The target is a two-component response regulator.

Target sequence: MKNLVLMEPHSFTCMAIRTLIPEDVKIRGALKGYPPLQSMLDAEMIDIVIMEIYDTNLFPMDGIDFIRRNVHHWNRVTLIICTDVDNIFLIKELMKCKARVLISKKDDIASIQHAIDKGISGDYYCSSNLLAVVNADNNQLSLTSSELRVMSLLLNNNTPIEISEYLGVSYKTVQTHKRNVMQKLGARNSFGLLKIGYEYKAKL

Starting nanobody, numbered sequentially along the chain: QLQLVESGGGLVQAGGSLRLSCTASGSTYHMGWFRQGPGKEREFVAVIYGRDGSTVYVDSVKGRFTISRDNAKNTLYLQMNSLKSEDTAVYYCAANTGPEFLLDYWGKGTRVTVSS

Backbone model:
């Protein structure tokens, strides 16, 4: 019997995903955040993780960072990502991670069920909707992890100084990342960056 | 640096068939086909996953296209049957060298034109 842990911050979505998990799989926890997920992953024999890439703070880089710092687990532990995030920069970062299965919450229930079954069987699967996001890629729209982190914090109403303190980097470093993001996205000023970021933020 | 070279494109009548090939200069893990039609953004067509060889297709080509690979020859194939005018595009081969889903290496493409 395989042991599974689910991390999903939205209670309704969490309940829905639980109904899609086969009865011969033991659900060891249904969590809303990364600290309890880290504890279970480190301390328990977990075979499968199904997780969203953000928690109640709605900051998708937290999920990506969690995946990266736990890279030593993913060869044995099946990582299944189920997300409604469709931001092209975040999806490209996520596709660089060692997830076995990558599911769009925009898929119908039958497709989500199929993808979960694929992961439980040890197979690779990525939703065609997320593969299509890569196709919309302009090669010049690739943001670094640092640039994504700064952009996400700016869009969540943080000042460059607050971002500097949060990330533990200099104010000058934050401004450099902001400038690079603005250049890559074609924003001429902070208002232009907010407008472009608002168009992406609807799915962060 | 991994290089991918597509071949097999050409002019074909609607309802016809065409087989694309893509030869990689070294070992690959995941491989896939993408296409870009006139005035359109590039779109996903099909992928074949590394060790287990499982496949995913975009809905518009399911039942008509078959992706396959020959690991001994480092070659990816796309068998395209029952071709339609909307299949007209430049077809790109893509691949990576590890288990992640991002395909880092891309060919220059081969043109497929489906005439009515």
């Amino acid at each position: 019997m395989k042991n599974l842990v689910l991390m999903e911050p939205h209670s309704f979505t969490c309940m829905a995903i639980r109904t899609l998990i086969p009865e011969d799989v033991k659900i060891r926890g249904a969590l809303k955040g990364y600290p309890p997920l880290q504890s279970m992953l480190d301390a328990e024999m977990i075979d499968i993780v199904i997780m969203e890439i953000y928690d109640t703070n709605l900051f998708p880089m937290d999920g990506i960072d969690f995946i990266r710092r736990n890279v030593h687990h993913w060869n044995r532990v099946t990582l299944i990502i189920c997300t409604d995030v469709d931001n092209i920069f975040l999806i490209k970062e996520l596709m660089k991670c060692k997830a076995r299965v990558l599911i769009s919450k925009k898929d119908d229930i039958a497709s989500i069920q199929h993808a979960i079954d694929k992961g439980i069987s040890g197979d690779y699967y990525c939703s065609s909707n997320l593969l299509a996001v890569v196709n919309a890629d302009n090669n010049q729209l690739s943001l670094t992890s640092s640039e994504l982190r700064v952009m996400s914090l700016l869009l969540n109403n943080n000042t460059p100084i607050e971002i500097s303190e949060y990330l533990g980097v200099s104010y000058k470093t934050v401004q450099t990342h902001k400038r690079n993001v603005m250049q890559k996205l074609g924003a001429r000023n902070s208002f232009g960056l907010l407008k472009i970021g608002y168009e992406y933020k609807a799915k962060l | 640096q991994l290089q991918l070279v597509e071949s097999g494109g050409g002019l074909v009548q609607a309802g016809g068939s065409l087989r694309l090939s893509c030869t990689a200069s070294g070992s690959t893990y995941h491989m896939g086909w993408f296409r870009q039609g006139p005035g359109k953004e590039r779109e996903f067509v099909a992928v074949i996953y590394g060790r287990d060889g499982s496949t995913v297709y975009v809905d518009s080509v399911k039942g008509r296209f078959t992706i396959s690979r020959d690991n001994a020859k480092n070659t990816l194939y796309l068998q395209m049957n029952s071709l339609k005018s909307e299949d007209t595009a430049v077809y790109y081969c893509a691949a990576n060298t590890g288990p992640e889903f991002l395909l880092d290496y891309w060919g220059k493409g081969t043109r497929v034109t489906v005439s009515s």

All structures and binding outcomes here are computed rather than measured.

## Mutant 1: Y49I and E100H

If the binder carried Y49I and E100H, would binding suffer?

Result: Yes, predicted binding suffers. In the starting design, binder Y49 lies against target Y124 and Y125 and hydrogen-bonds to the backbone of C126, while binder E100 rests on target K96. Isoleucine cannot make that hydrogen bond, but the mutant cannot be placed reliably on the target, and neither substitution can be blamed alone.

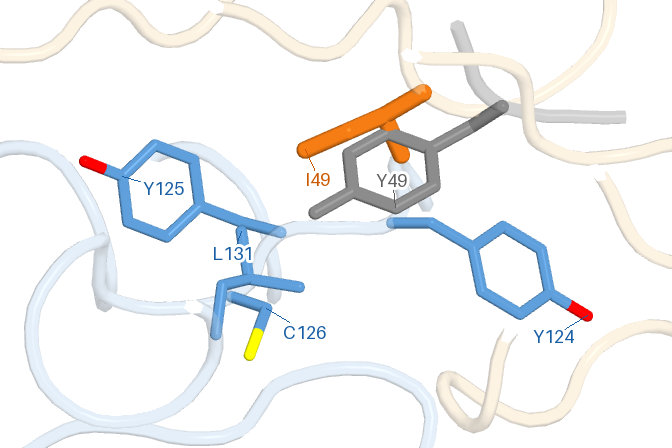
Y49I near target Y124, Y125 and C126, with the old side chain gray, the new one orange and target residues blue. Each close-up shows one of several predicted models, with close polar atoms joined by dashes; the text goes by what most predictions agree on, which may be fewer bonds.

## Mutant 2: F101W

Suppose I drop F101W from the panel. Would I miss a better binder?

Result: No, computed binding declines. Binder F101 nestles among target M95, R100, V101, L102, Y124, Y125 and C126, and its backbone hydrogen-bonds to that of M95. Tryptophan yields no dependable bound structure, perhaps because its double ring is too large for this pocket.

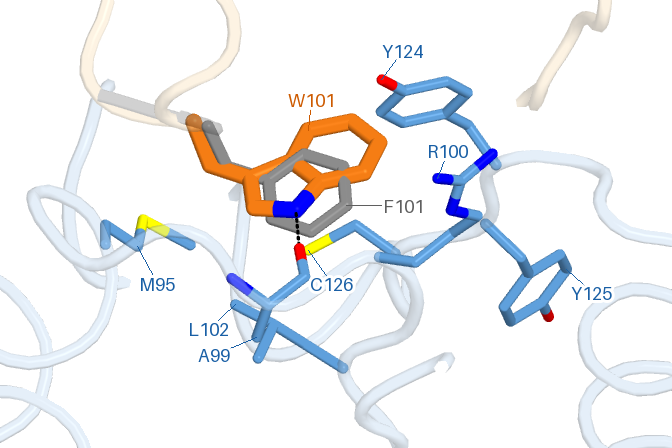
F101W among target M95, R100, L102, Y124, Y125 and C126.

## Mutant 3: Y29M and S54P

Do Y29M and S54P bring about stronger binding than the starting design has?

Result: Yes, stronger binding is predicted, and both substitutions carry forward. Binder M29 still leans on target Y124, though without tyrosine's hydrogen bond. Where binder S54 only grazes target K118 and Y124, proline settles against K118 and D123. Its rigid ring may steady the loop, but the credit cannot be divided between the two changes.

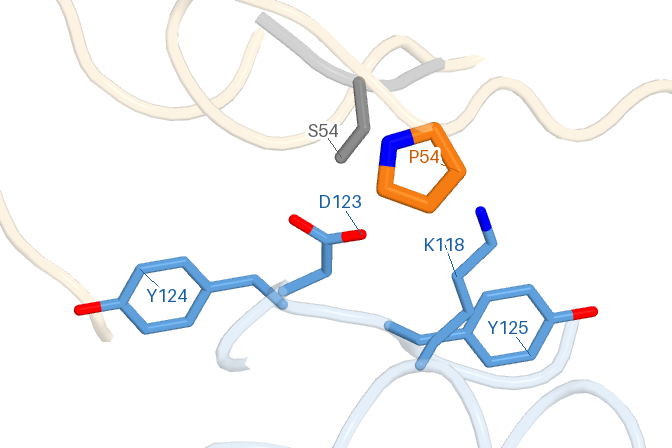
S54P beside target K118, D123, Y124 and Y125.

## Mutant 4: G53N

If we made G53N, would binding suffer?

Result: Yes, it is expected to weaken. Binder G53 just brushes target D123. Asparagine finds no lasting partner, and binder M29 loses touch with target Y124. Glycine may allow a loop shape that a residue with a side chain holds less easily.

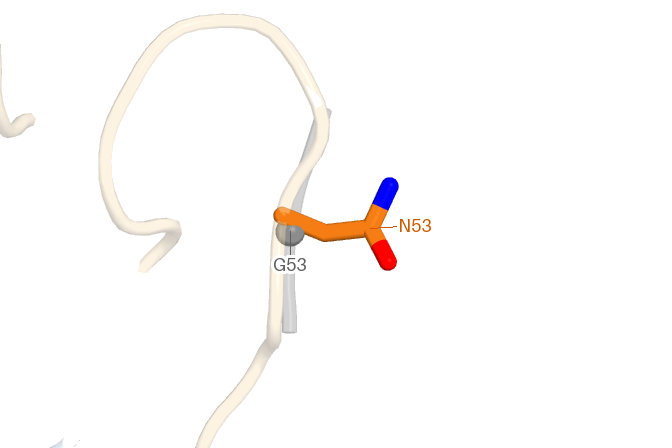
G53N, with no target residue near enough to be drawn.

## Mutant 5: P54L and E100W

Would setting aside P54L with E100W mean missing a better binder?

Result: No, predicted binding falls sharply. At binder position 54, leucine trades target K118 and D123 for Y125. Binder W100 meets target K96 as glutamate does, while binder P99 comes away from target Y124. Either the loss of proline's rigidity or the bulk of tryptophan could be responsible.

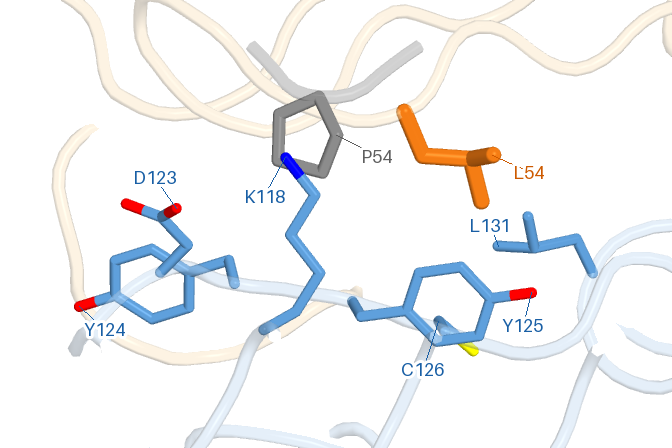
P54L near target K118, D123, Y124 and Y125.

## Mutant 6: L102I

Does L102I give stronger binding than the best design so far?

Result: No, modelled binding is about the same, so leucine stays. Both residues sit against target M95 and K96 and share a backbone hydrogen bond with M95. These greasy side chains are equal in size, and the site seems indifferent to where they branch.

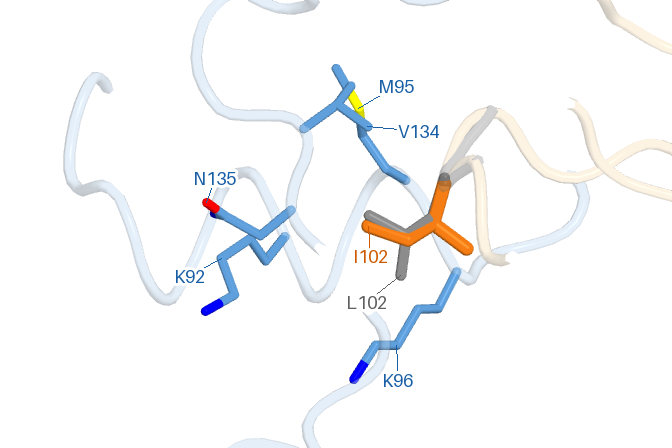
Binder L102I beside target K92, M95 and K96.

## Mutant 7: Y49H

If Y49H were made, would binding suffer?

Result: No, it is predicted to improve, and H49 joins the best design so far. Like tyrosine, histidine contacts target Y124, Y125 and C126 and hydrogen-bonds to the C126 backbone. The smaller ring may fit more comfortably, but the unchanged contacts do not explain the gain.

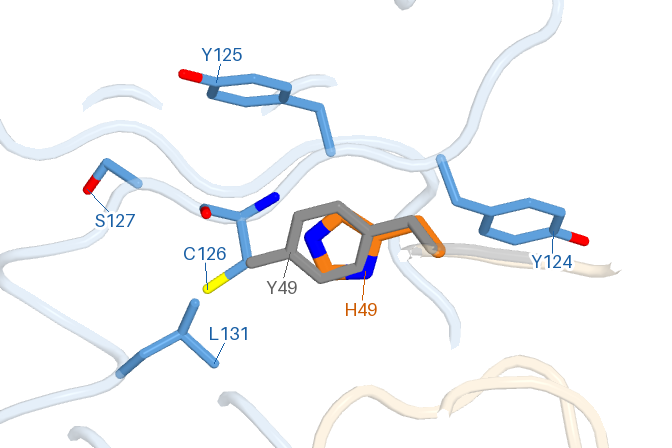
Y49H alongside target Y124, Y125, C126, S127 and L131.

## Mutant 8: F101Y

Say I leave out F101Y. Do I lose a better binder?

Result: No, computed binding weakens. Tyrosine keeps most of phenylalanine's contacts and adds hydrogen bonds to the backbones of target R100 and Y125. However, it loses target V101, and binder P99 parts from target K98. Burying a hydroxyl here may cost more than the new bonds repay.

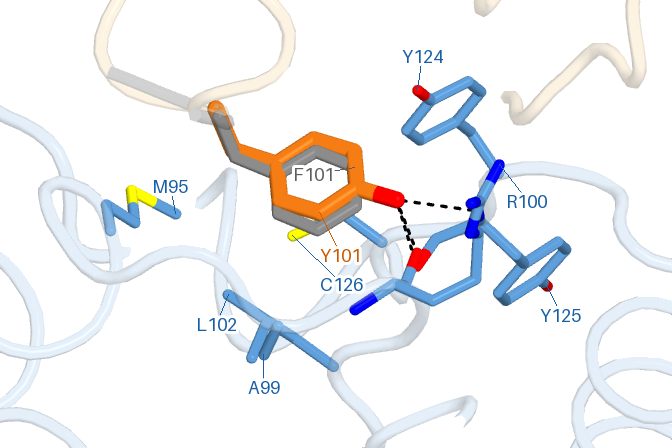
F101Y surrounded by target M95, R100, L102 and Y125.

## Mutant 9: P54V and V56Y

Do P54V and V56Y together improve on the best design so far?

Result: No, predicted binding is far weaker. Binder P54 touches target K118, D123 and Y125, whereas valine scarcely reaches K118. Binder V56 spans target Y125, S128 and L131, whereas tyrosine keeps only Y125.

Elsewhere, binder H49 loses its hydrogen bond, and binder M29 and F44 leave target Y124 and L131, respectively. Binder R42 and L103 pick up target A136 and N135. Such scattered changes suggest that the pair shifts the whole binder.

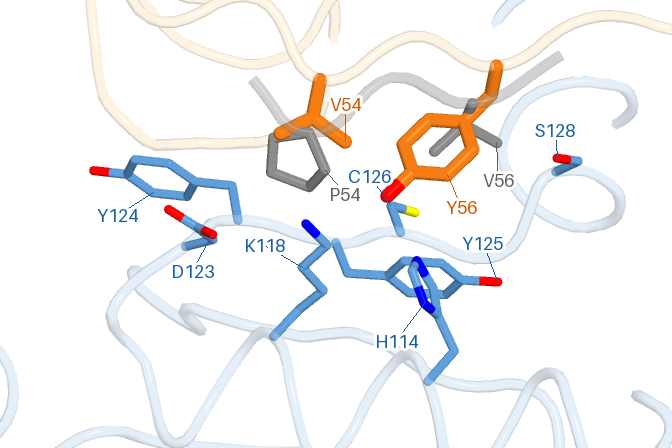
P54V and V56Y near target K118, D123, Y125 and S128.

## Mutant 10: P54Y and L102F

With P54Y and L102F in place, would binding suffer?

Result: Yes, modelled binding suffers greatly. Binder Y54 gives up target D123 but gains a hydrogen bond to H114, and binder F102 additionally reaches target K92. Meanwhile, binder M29, V56 and F101 lose their packing against target Y124, Y125 and M95, respectively. One or both larger rings may win peripheral contacts at the expense of central ones.

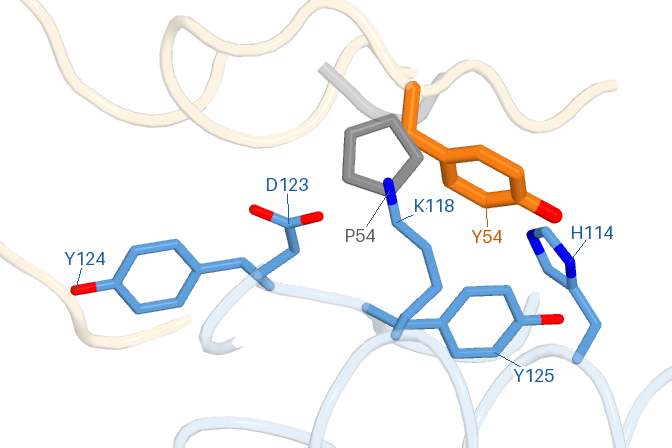
P54Y beside target H114, K118, D123 and Y125.

## Mutant 11: F101R

If I strike F101R from the panel, am I missing a better binder?

Result: No, expected binding drops steeply, and no trustworthy bound arrangement emerges. Phenylalanine fills the pocket around target M95, V101 and L102 with a nonpolar ring. Arginine brings a charge, which is probably costly to bury there.

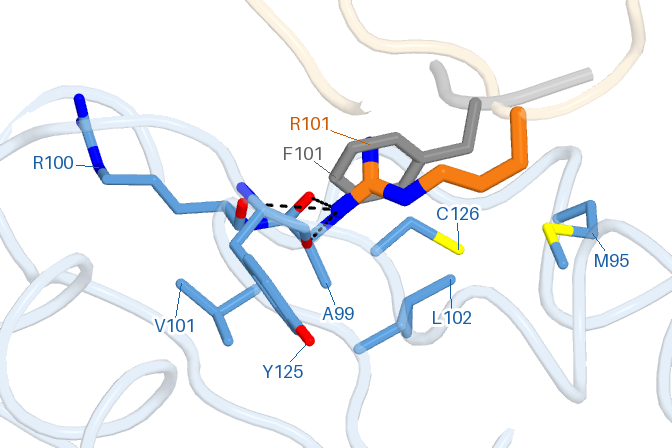
Binder F101R among target M95, R100, V101 and L102.

## Mutant 12: M29F

Does M29F bring about stronger binding than the best design so far?

Result: Yes, computed binding strengthens, and F29 carries forward. Both side chains rest on target Y124, but a flat aromatic ring may match that tyrosine better than flexible methionine does. Binder R42 and W106 also gain contact with target A136, while binder P99 loses target K98, so the benefit need not be entirely local.

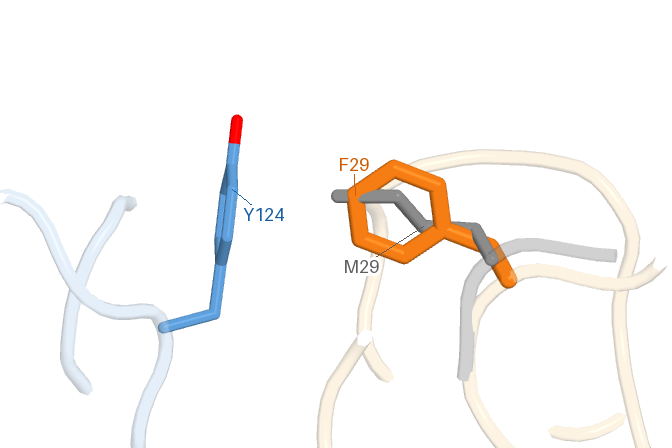
M29F next to target Y124.

## Mutant 13: F101L

If we introduced F101L, would binding suffer?

Result: Yes, predicted binding declines. Leucine preserves the backbone hydrogen bond to target M95, but of phenylalanine's partners it touches only M95 and C126. It appears too small to fill the pocket. Elsewhere, the binder gains contacts with target A132 and N135 but loses A136, and its P54 slips off target Y125.

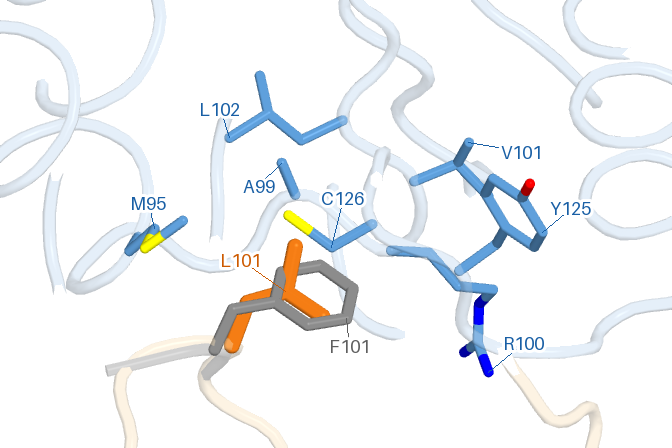
Binder F101L near target M95, V101, L102 and C126.

## Mutant 14: P54R

Would skipping P54R mean overlooking a better binder?

Result: No, modelled binding is much worse. Proline fits against target K118, D123 and Y125, while the arginine mutant has no reliable placement. A looser loop, added bulk or repulsion from K118 could each contribute.

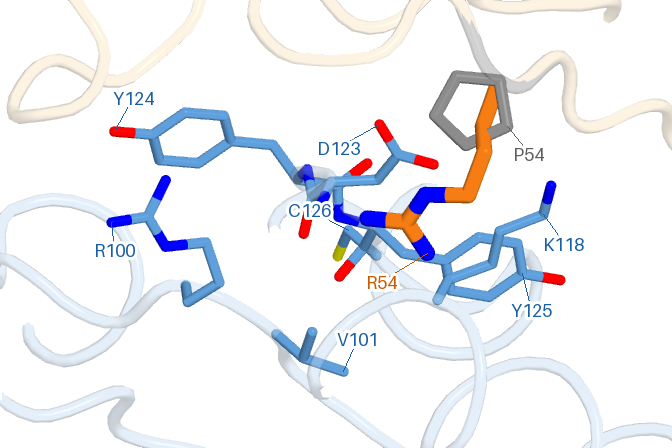
P54R laid onto the earlier design's pose, near target K118, D123 and Y125.

## Mutant 15: E100Y and F101V

Do E100Y and F101V produce stronger binding than the best design so far?

Result: No, far weaker binding is predicted. Binder E100 normally lies against target K96, with binder F101 in the neighbouring pocket, but this mutant's position is too uncertain to assign contacts. Valine probably underfills the pocket, as leucine seems to, although E100Y may share the blame.

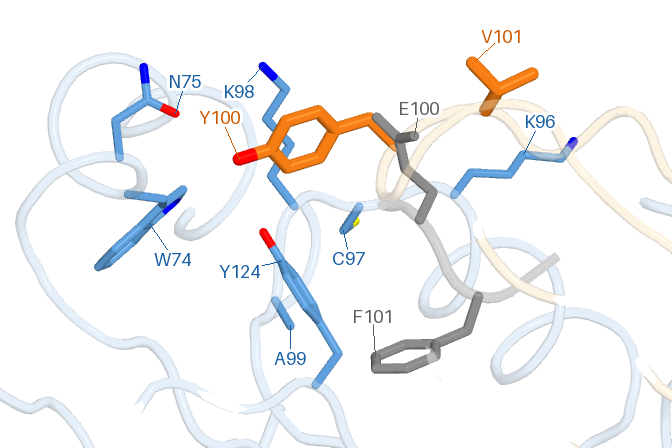
E100Y and F101V laid onto the earlier design's pose, near target K96, K98, A99 and Y124.

## What does this target want?

The best design overall carries Y29F, Y49H and S54P, and is predicted to bind far better than the start, with a confidently modelled interface.

Final sequence: QLQLVESGGGLVQAGGSLRLSCTASGSTFHMGWFRQGPGKEREFVAVIHGRDGPTVYVDSVKGRFTISRDNAKNTLYLQMNSLKSEDTAVYYCAANTGPEFLLDYWGKGTRVTVSS

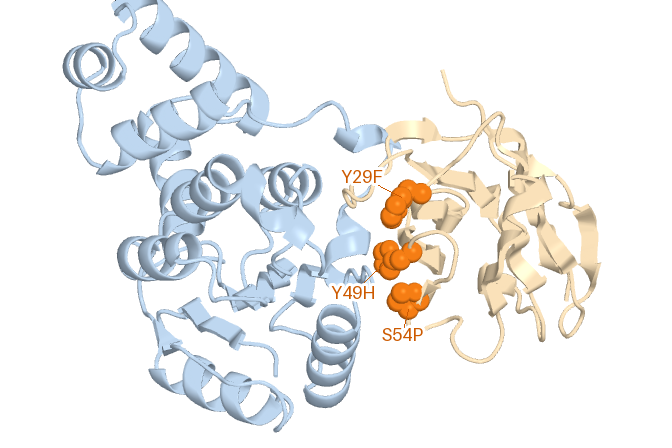
The final complex, with the target pale blue, the binder pale orange and side chains that differ from the start as orange spheres.

The predictions favor phenylalanine at binder position 101, filling the pocket between target M95 and the Y124 to C126 stretch. Beside it, binder position 102 takes leucine or isoleucine, and both positions hydrogen-bond to target M95 through their backbones. Around target Y124, the favored binder residues are phenylalanine at 29 and histidine at 49, a compact ring that bonds to the target's C126 backbone. Glycine at 53 and proline at 54 suit the loop facing target K118 and D123, while binder F44, V47 and V56 cover the patch around target S128 and L131.

The predictions argue against larger, smaller or more polar side chains at binder position 101, and against replacing G53 or P54. Binder E100 and V56 are changed only alongside other residues, so their own preferences remain open. Above all, they warn against counting an extra hydrogen bond as progress when central packing is lost with it.